The target here is a cysteine-rich protein of the CWC family from Bacteroides, and the chain shown may be only one domain of it. The binder is an antibody Fv, meaning one heavy-chain and one light-chain variable domain. Residues are numbered straight along each chain as shown, not by an antibody numbering scheme.

Target sequence: MLLRKEFFNVKCDCCGCIADECMWHKTEEGARCEVRKRGWLIRIDKAYCPECWDFDGNDNLIIKKENDNER

Starting binder: VH: QVQLQESGPGLVEPSGTLSLTCAVSGGSLDELDLLTWVRQTPGTGLEWIGEIFYDGFANYNPSLKSRVTISVDKSKNQFSLKLSSVIAADTAAYYCARIINGPPKSDYWGQGTLVTVSS VL: DIQMTQSPSSLSASVGDRVSITCRASQNVYNAVNWYQQKPGKAPKLLINAASNLQSGVPSRVSGSGSGTDFTLTISSLQSEDFATYYCQQDYNGQVTFGQGTKVEIK

This is the structural model for those sequences.
Amino acid sequence: MLLRKEFFNVKCDCCGCIADECMWHKTEEGARCEVRKRGWLIRIDKAYCPECWDFDGNDNLIIKKENDNER
Amino acid sequence: QVQLQESGPGLVEPSGTLSLTCAVSGGSLDELDLLTWVRQTPGTGLEWIGEIFYDGFANYNPSLKSRVTISVDKSKNQFSLKLSSVIAADTAAYYCARIINGPPKSDYWGQGTLVTVSS
Amino acid sequence: DIQMTQSPSSLSASVGDRVSITCRASQNVYNAVNWYQQKPGKAPKLLINAASNLQSGVPSRVSGSGSGTDFTLTISSLQSEDFATYYCQQDYNGQVTFGQGTKVEIK
């Protein structure tokens, strides 16, 4: 008997890295919650790994390379 | 530099409501994204109460969930904790914190505030 | 509910000793484990996140290892500033649980 089940992970919209290839989540919300606890920035339909975002000295959000076309 | 400061009444009567705020200075709430409430007693050590994200999504300790509400007030740059129907076992030092789970961010903790439940 | 069982509850050691503190999770928490140091009258300080990632400003004699259910904090050569209480903490899947703590005392 074949079984089908959905699992969720998060990919960085800047560099394309996957948060943890071995840790998949049962829900989208669980996946987003987990990566936020690991320093990921989550906005509506975008996710950025800790290496790809920061705030400058004036609290402006910096995305080091916003690209859905580059690596 | 980001600083966190707890404030609220240090004494609460049994069956009343414990109410604390965590004021954030030196940074924006969306930069922090996550704020956590933790309490501590000598007998039970550190106990997670719950957490809230900038968008208002909250997670709670199942043992406290029926009595606890955490909220965010973006206009005041503040988070809050309410714990209803308090008992003597709720006497503790209460901390707000932002705990980084990935590099290169540092954790931020308030100094803690003691809340005593007594008649 | 995920329980974190930390051992030992206390230990006595001398400067220069190698010490290890263990935590066991009641279920798989992958690498979602942090380690904290707390000195009397102070807030906890994060030392290790994601089981093994050393935080900035934490000396290299401190290290973390493990995954799944078994996790270890090691201090390779104890210094006077390392006498404190240490806590493990899991944060997998929207739930946070602390271990009960390990008090490291001077012998």

The site is crowded with charge. Helical residues supply target Glu29, Glu34, Arg36, Lys37 and Arg38, with Cys33 among them. Cys22 and Met23, also helical, offer a less polar patch, while Phe55 sits on a strand and His25 and Arg43 lie in loops.

The starting heavy-chain meets this mostly with acids: Asp30 pairs with target Arg43, Asp33 and Asp55 with Arg36, and Glu51 with Lys37. Heavy-chain Phe53 and Phe57 add aromatic packing around Cys33. On the light-chain, Tyr30 and Tyr92 cover Met23, and Asn93 bonds to Glu34 through its backbone.

All structures and binding outcomes in this document are computational predictions, not laboratory measurements. Each round changes the best design so far, which I'll call the parent.

## Round 1: light-chain Y30F + N93G

For light-chain Y30F + N93G, the model expected binding to hold, so the parent stayed as it was. Tyr30, in CDR-L1, had packed on target Cys22 and Met23; Phe30 kept only Cys22. Asn93, in CDR-L3, had used its backbone to bond with target Glu34, and Gly93 still did. My inference is that little was lost because the aromatic ring and the backbone bond both survived.

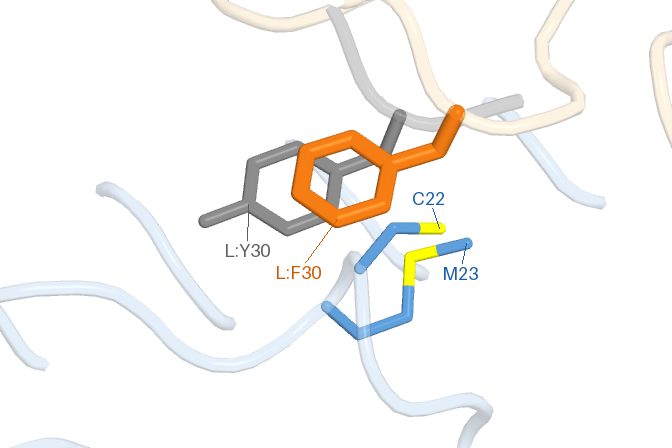
Close-up of light-chain Y30F, with the old side chain in gray, the new one in orange and target Cys22 and Met23 in blue. These views use one predicted model apiece and draw its polar contacts as dashes; the discussion ignores those that don't recur across predictions.

## Round 2: heavy-chain N101G + heavy-chain P104V + light-chain A32Y

This variant was built from the parent, and toward the target it was predicted to be the stronger binder, so it became the new parent. Light-chain Ala32, in CDR-L1, had made only slight contact with target Glu34 and Arg38. Tyr32 packed against Cys22, Met23 and Arg38, plausibly because a large aromatic side chain has far more surface to offer than a methyl group. In CDR-H3, Gly101 still grazed Lys37, and position 104 had no lasting contact before or after.

The binder also shifted on the target. Heavy-chain Asp30 lost its salt bridge to Arg43, while light-chain Asp91 gained one to Lys37. The three edits came together, so the gain can't be pinned on Tyr32 alone.

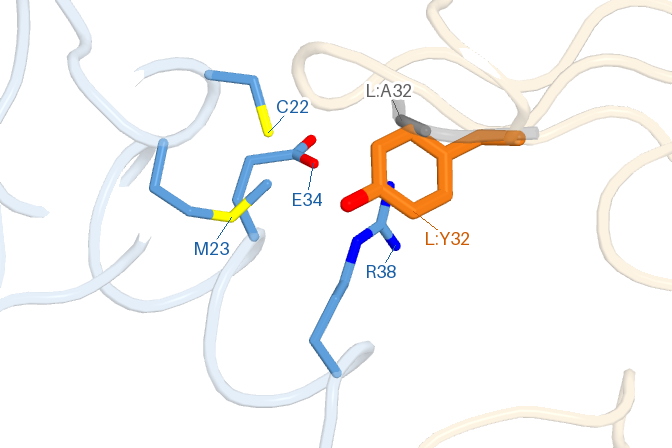
Close-up of light-chain A32Y, with target Cys22, Met23, Glu34 and Arg38.

## Round 3: heavy-chain L29I + F57G + V104L

Predicted binding to the target, given heavy-chain L29I + F57G + V104L, dropped by a large margin, and the parent was kept. Phe57, in CDR-H2, had packed on target Glu29. Glycine has no side chain to do that, which is the likeliest source of trouble. Leu29 in CDR-H1 and Val104 in CDR-H3 had no lasting target contact to lose. The model didn't settle on a trustworthy placement for this variant, so its new contacts can't be read, and the edits weren't separated.

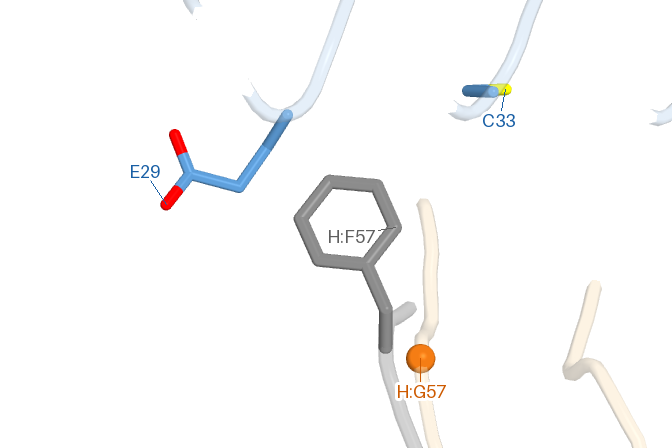
Close-up of heavy-chain F57G, the variant laid onto the earlier design's pose, with target Glu29 and Cys33.

## Round 4: heavy-chain E31H + heavy-chain G102S + light-chain N93L

I looked at this trio next. Predicted call: it strongly reduces binding, so the parent didn't change. Light-chain Asn93 had bonded to and packed on target His25, besides its backbone bond to Glu34. Leucine's side chain can't hydrogen bond, a plausible part of the loss. Heavy-chain Gly102 had shared a backbone-to-backbone bond with Lys37, and heavy-chain Glu31, in CDR-H1, had sat uncomfortably near the like-charged Asp59. With no reliable placement for the variant, the blame can't be divided.

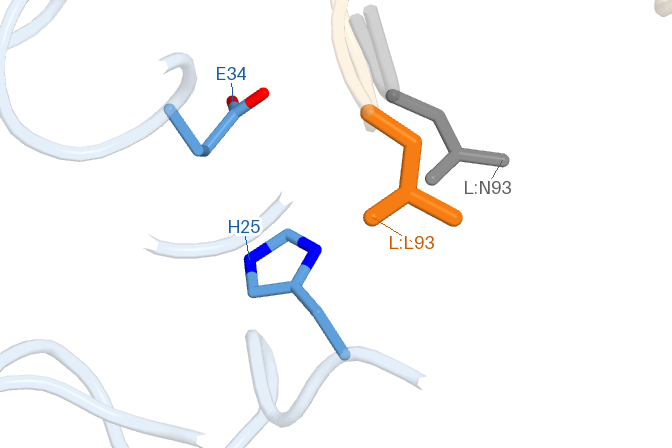
Close-up of light-chain N93L, with target His25 and Glu34.

## Round 5: heavy-chain F53E + N59T + G101Q

The binder bearing heavy-chain F53E + N59T + G101Q was predicted to underperform the parent badly, and it was dropped. Phe53, in CDR-H2, had packed across target Cys33, Arg36 and Lys37. An acid there might have paired with those bases, but it gives up the ring, and I suspect that cost more. Asn59 and Gly101 had only grazed the target, at Cys33 and Lys37. Again no dependable placement came out, and three edits moved at once.

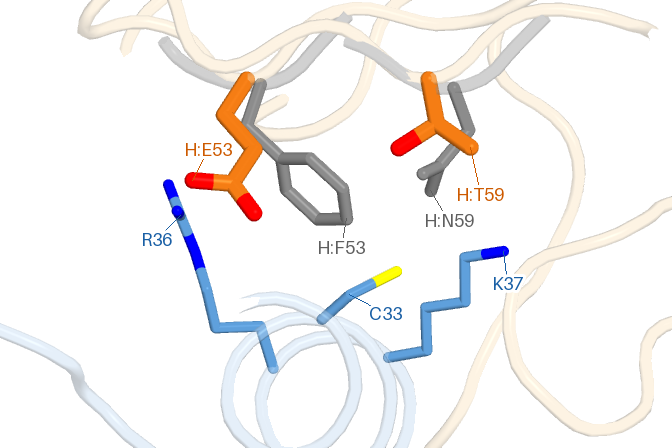
Close-up of heavy-chain F53E + N59T, the variant laid onto the earlier design's pose, with target Cys33, Arg36 and Lys37.

## Round 6: heavy-chain F57I

The F57I variant looked like a worse binder than the parent by prediction, so the parent stood. This edit was made alone, which makes it informative. Phe57 had packed on target Glu29; Ile57 made only light contact with Glu29, Cys33 and Arg36. Isoleucine is greasy too, but it is smaller and has no aromatic ring, which probably explains the poorer cover. A new salt bridge from light-chain Asp91 to Arg38 didn't make up for it.

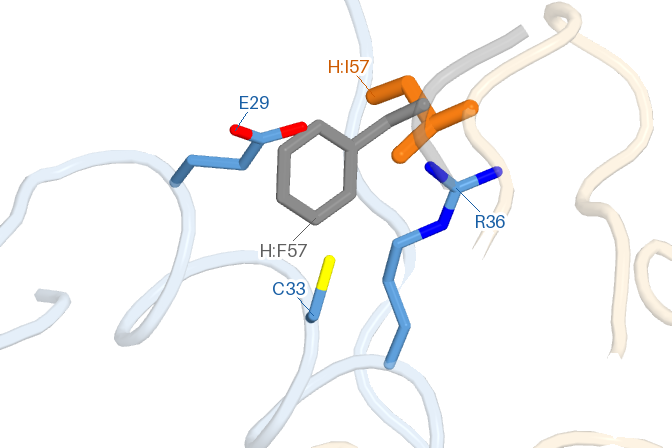
Close-up of heavy-chain F57I, with target Glu29, Cys33 and Arg36.

## Round 7: heavy-chain F57I + light-chain Y92F + light-chain N93G

For this combination, the model expected binding to fall, and the parent carried on. Ile57 did pack on target Glu29 this time. Light-chain Tyr92, in CDR-L3, had bonded through its side chain to the backbone of Cys22. Phe92 has no hydroxyl, so that bond went, though it packed on Met23 and Glu34. Gly93 kept the backbone bond to Glu34 but lost the side-chain contacts with His25. Those lost polar contacts may have mattered, but F57I had already been predicted worse alone, so the light-chain edits can't be judged separately.

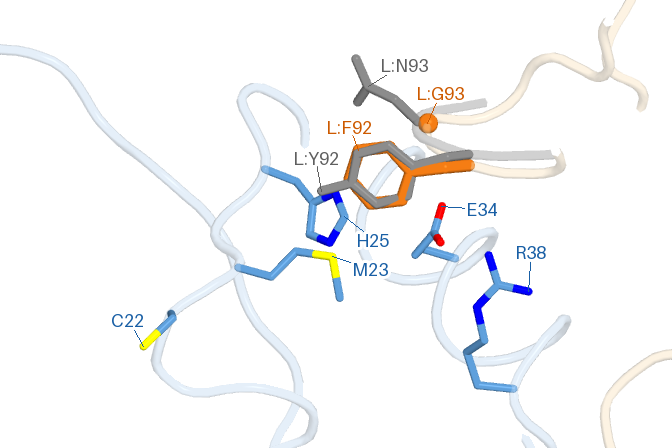
Close-up of light-chain Y92F + N93G, with target Cys22, Met23, His25, Glu34 and Arg38.

## Round 8: light-chain Y30Q

The Y30Q variant was built from the parent. Toward the target, it was predicted to be the weaker binder, so it wasn't carried forward. Tyr30 had packed on target Cys22, while Gln30 reached a hydrogen bond with Asp20 instead. Light-chain Tyr32 also lost its packing on Cys22. The likely reading is that one new polar contact was a poor trade for aromatic cover, which fits Y30F having kept its ring in an earlier pair that broke even.

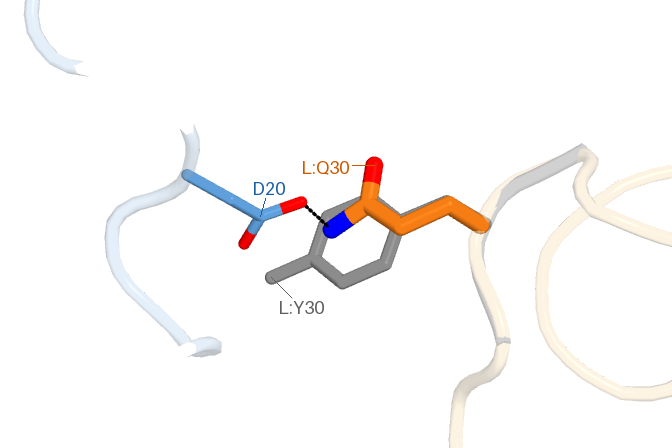
Close-up of light-chain Y30Q, the old binder laid onto the new pose, with target Asp20.

## Round 9: light-chain Y92K

Predicted binding to the target, given light-chain Y92K, dropped steeply, and the parent remained. The parent's Tyr92 bonded to the backbone of target Cys22. Lysine swaps the aromatic ring for a flexible, positively charged chain, and several bases lie nearby, Arg38 among them. Loss of the ring, added repulsion or both could be responsible. The variant's placement was too uncertain to say which.

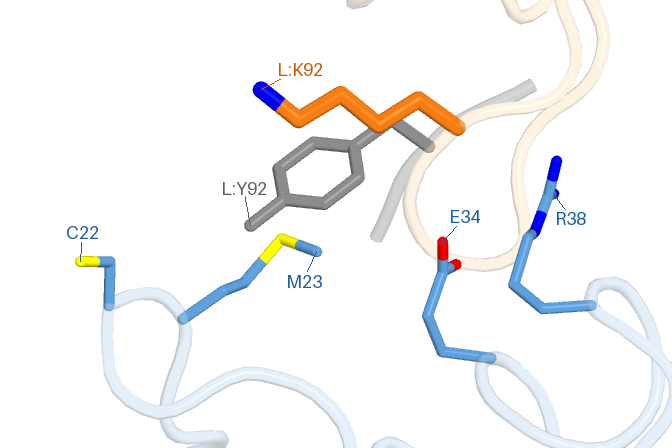
Close-up of light-chain Y92K, with target Cys22, Met23, Glu34 and Arg38.

## Round 10: light-chain D91E

I looked at light-chain D91E by itself. Predicted call: it greatly reduces binding, leaving the parent in place. Asp91, in CDR-L3, had packed on and formed a salt bridge with target Lys37, and its backbone bonded to Arg38. Glutamate carries the same charge on a longer side chain, so charge alone evidently wasn't enough for the model. The extra length may not fit, but no reliable contacts were available to confirm it.

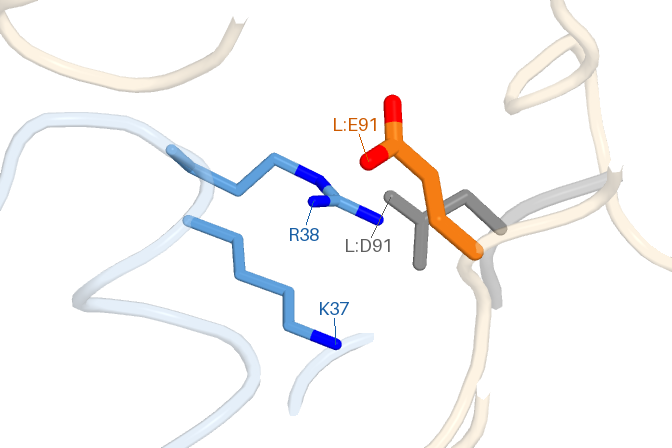
Close-up of light-chain D91E, with target Lys37 and Arg38.

## Round 11: heavy-chain S106R

The binder bearing heavy-chain S106R was predicted to outperform the parent, and it took over as the new parent. Ser106, in CDR-H3, had no lasting contact; Arg106 formed a salt bridge with target Asp59. Opposite charges meeting is the natural explanation. The pose moved as well: heavy-chain Glu31 left Asp59 and paired with Arg43, and Leu32 packed on Trp53 and Phe55. Heavy-chain Asp33's salt bridge to Arg36 was lost along the way.

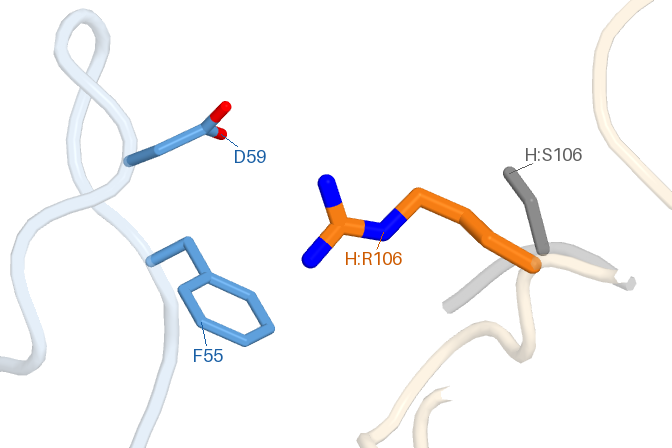
Close-up of heavy-chain S106R, the old binder laid onto the new pose, with target Phe55 and Asp59.

## Round 12: heavy-chain K105N

The K105N variant looked like a worse binder than the parent in the prediction, so it was set aside. Lys105, in CDR-H3, had used its side chain to bond with the backbone of target Lys37. Asn105 only skimmed that residue. Asparagine can hydrogen bond too, but it is shorter, which probably left it out of reach. Light-chain Tyr92 also lost its packing on Met23.

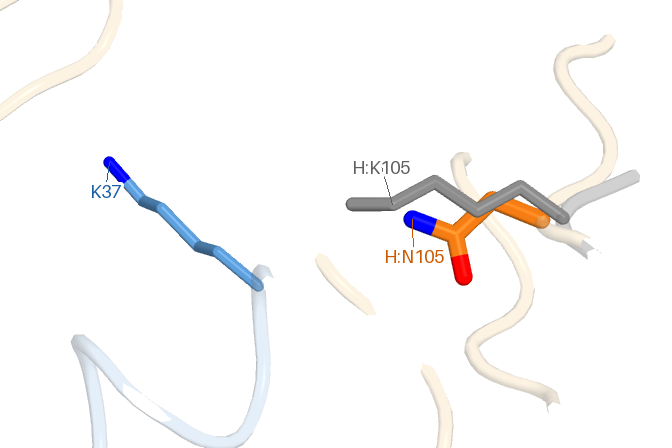
Close-up of heavy-chain K105N, with target Lys37.

## Round 13: heavy-chain L34V + N59S

For heavy-chain L34V + N59S, the model expected binding to fall, and the parent was retained. Leu34, in CDR-H1, had packed on target Lys37; Val34 held no lasting contact. Valine is the smaller side chain, so lost reach is a fair guess. Asn59 had only brushed Lys37, and Ser59 didn't hold even that. Glu31 picked up packing on Leu41, without rescuing the result. The two edits weren't tested apart.

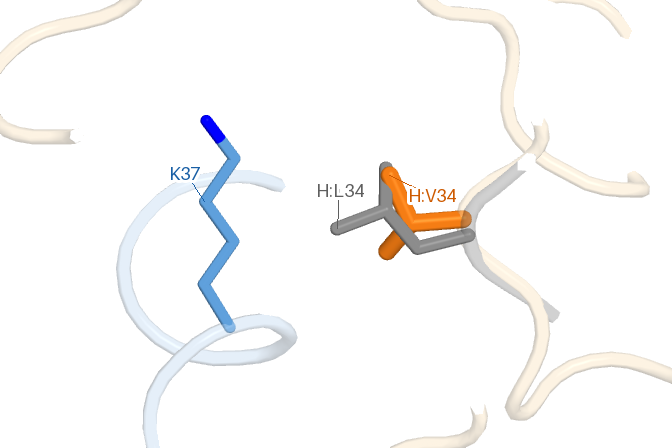
Close-up of heavy-chain L34V, with target Lys37.

## Round 14: heavy-chain F57I + R106M

This variant was built from the parent. Toward the target, it was predicted to be much the weaker binder, so the parent held its place. Ile57 still packed on target Glu29 and Cys33, as Phe57 had. Met106, however, made no lasting contact where Arg106 had bridged to Asp59. An uncharged side chain can't replace that salt bridge, a likely contributor, though F57I had also lost ground alone.

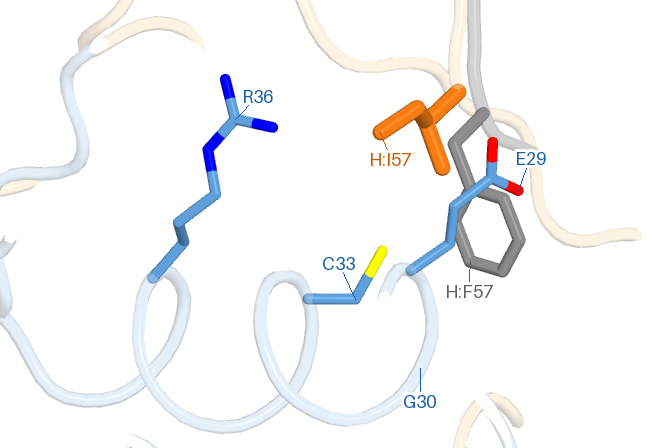
Close-up of heavy-chain F57I, with target Glu29, Gly30, Cys33 and Arg36.

## Round 15: heavy-chain G101L + V104R

Predicted binding to the target, given heavy-chain G101L + V104R, rose, and this pair became the new parent. Both residues sit in CDR-H3. Gly101 had barely met target Trp53 and Phe55, whereas Leu101 packed on Arg36. Val104 had no lasting contact, whereas Arg104 formed a salt bridge with Asp54. Added side-chain surface and an opposite-charge pair both make sense here, but their shares are unknown. Lys105 ended up near the like-charged Arg38, an apparent blemish.

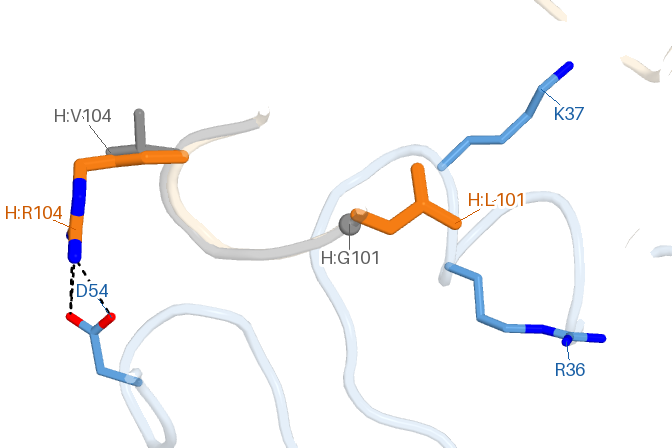
Close-up of heavy-chain G101L + V104R, with target Arg36, Lys37 and Asp54.

## Round 16: heavy-chain E51R

I looked at heavy-chain E51R on its own. Predicted call: it sharply reduces binding, and the parent stayed. Glu51, in CDR-H2, had formed a salt bridge with target Lys37. Arg51 paired with Glu34 instead, but that put it beside Lys37, positive against positive, which probably hurt. Heavy-chain Leu34 also lost its packing on Lys37.

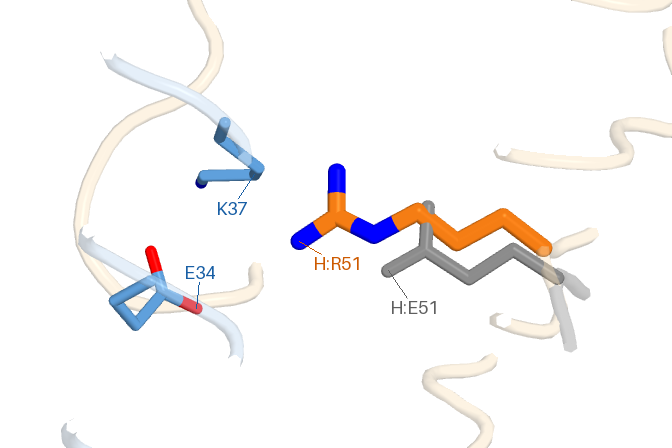
Close-up of heavy-chain E51R, with target Glu34 and Lys37.

## The final design and what this target wants

The best design overall was the one from round 15, predicted to bind far better than the start. Its modelled interface is only moderately certain, and whether it binds in reality is unknown.

Final binder: VH: QVQLQESGPGLVEPSGTLSLTCAVSGGSLDELDLLTWVRQTPGTGLEWIGEIFYDGFANYNPSLKSRVTISVDKSKNQFSLKLSSVIAADTAAYYCARIILGPRKRDYWGQGTLVTVSS VL: DIQMTQSPSSLSASVGDRVSITCRASQNVYNYVNWYQQKPGKAPKLLINAASNLQSGVPSRVSGSGSGTDFTLTISSLQSEDFATYYCQQDYNGQVTFGQGTKVEIK

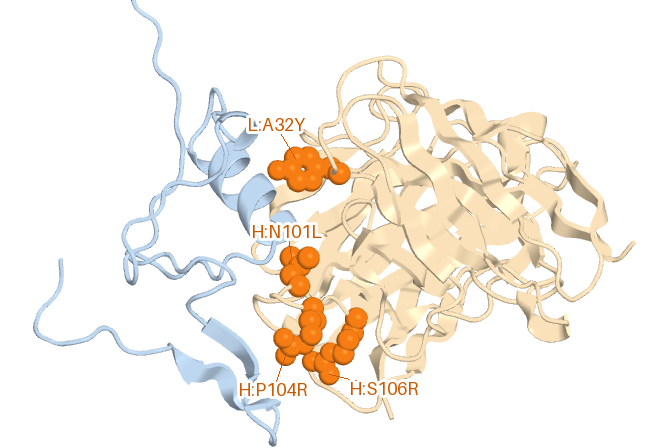
The whole final complex, with the target in pale blue, the binder in pale orange and the side chains that differ from the start as orange spheres.

The predictions favor matching charge to charge, position by position. Target Lys37 wants an acid at heavy-chain 51, and reversing that charge was costly. Target Asp59 wants a base at heavy-chain 106. Arginine at heavy-chain 104, facing Asp54, looks helpful, though it arrived with Leu101. At light-chain 91 keep aspartate itself, since even glutamate was predicted to do far worse. Keep lysine at heavy-chain 105 rather than shorter asparagine.

They also favor aromatic cover. Heavy-chain 57 wants phenylalanine: isoleucine lost alone and in both combinations. Light-chain 30 wants a ring, as glutamine was worse and phenylalanine broke even alongside N93G. Light-chain 92 wants tyrosine: lysine fared badly, while phenylalanine was tested only in a losing group. Tyrosine at light-chain 32 and phenylalanine at heavy-chain 53 look valuable too, with the caution that both were judged only in groups, as was leucine at heavy-chain 34.

So the predictions advise against trimming the packing residues, putting positive charge beside Lys37, or assuming that a similar side chain will do. Light-chain Asn93 is less settled: glycine there broke even in one pair and sat in a losing trio, and leucine appeared only in another losing trio.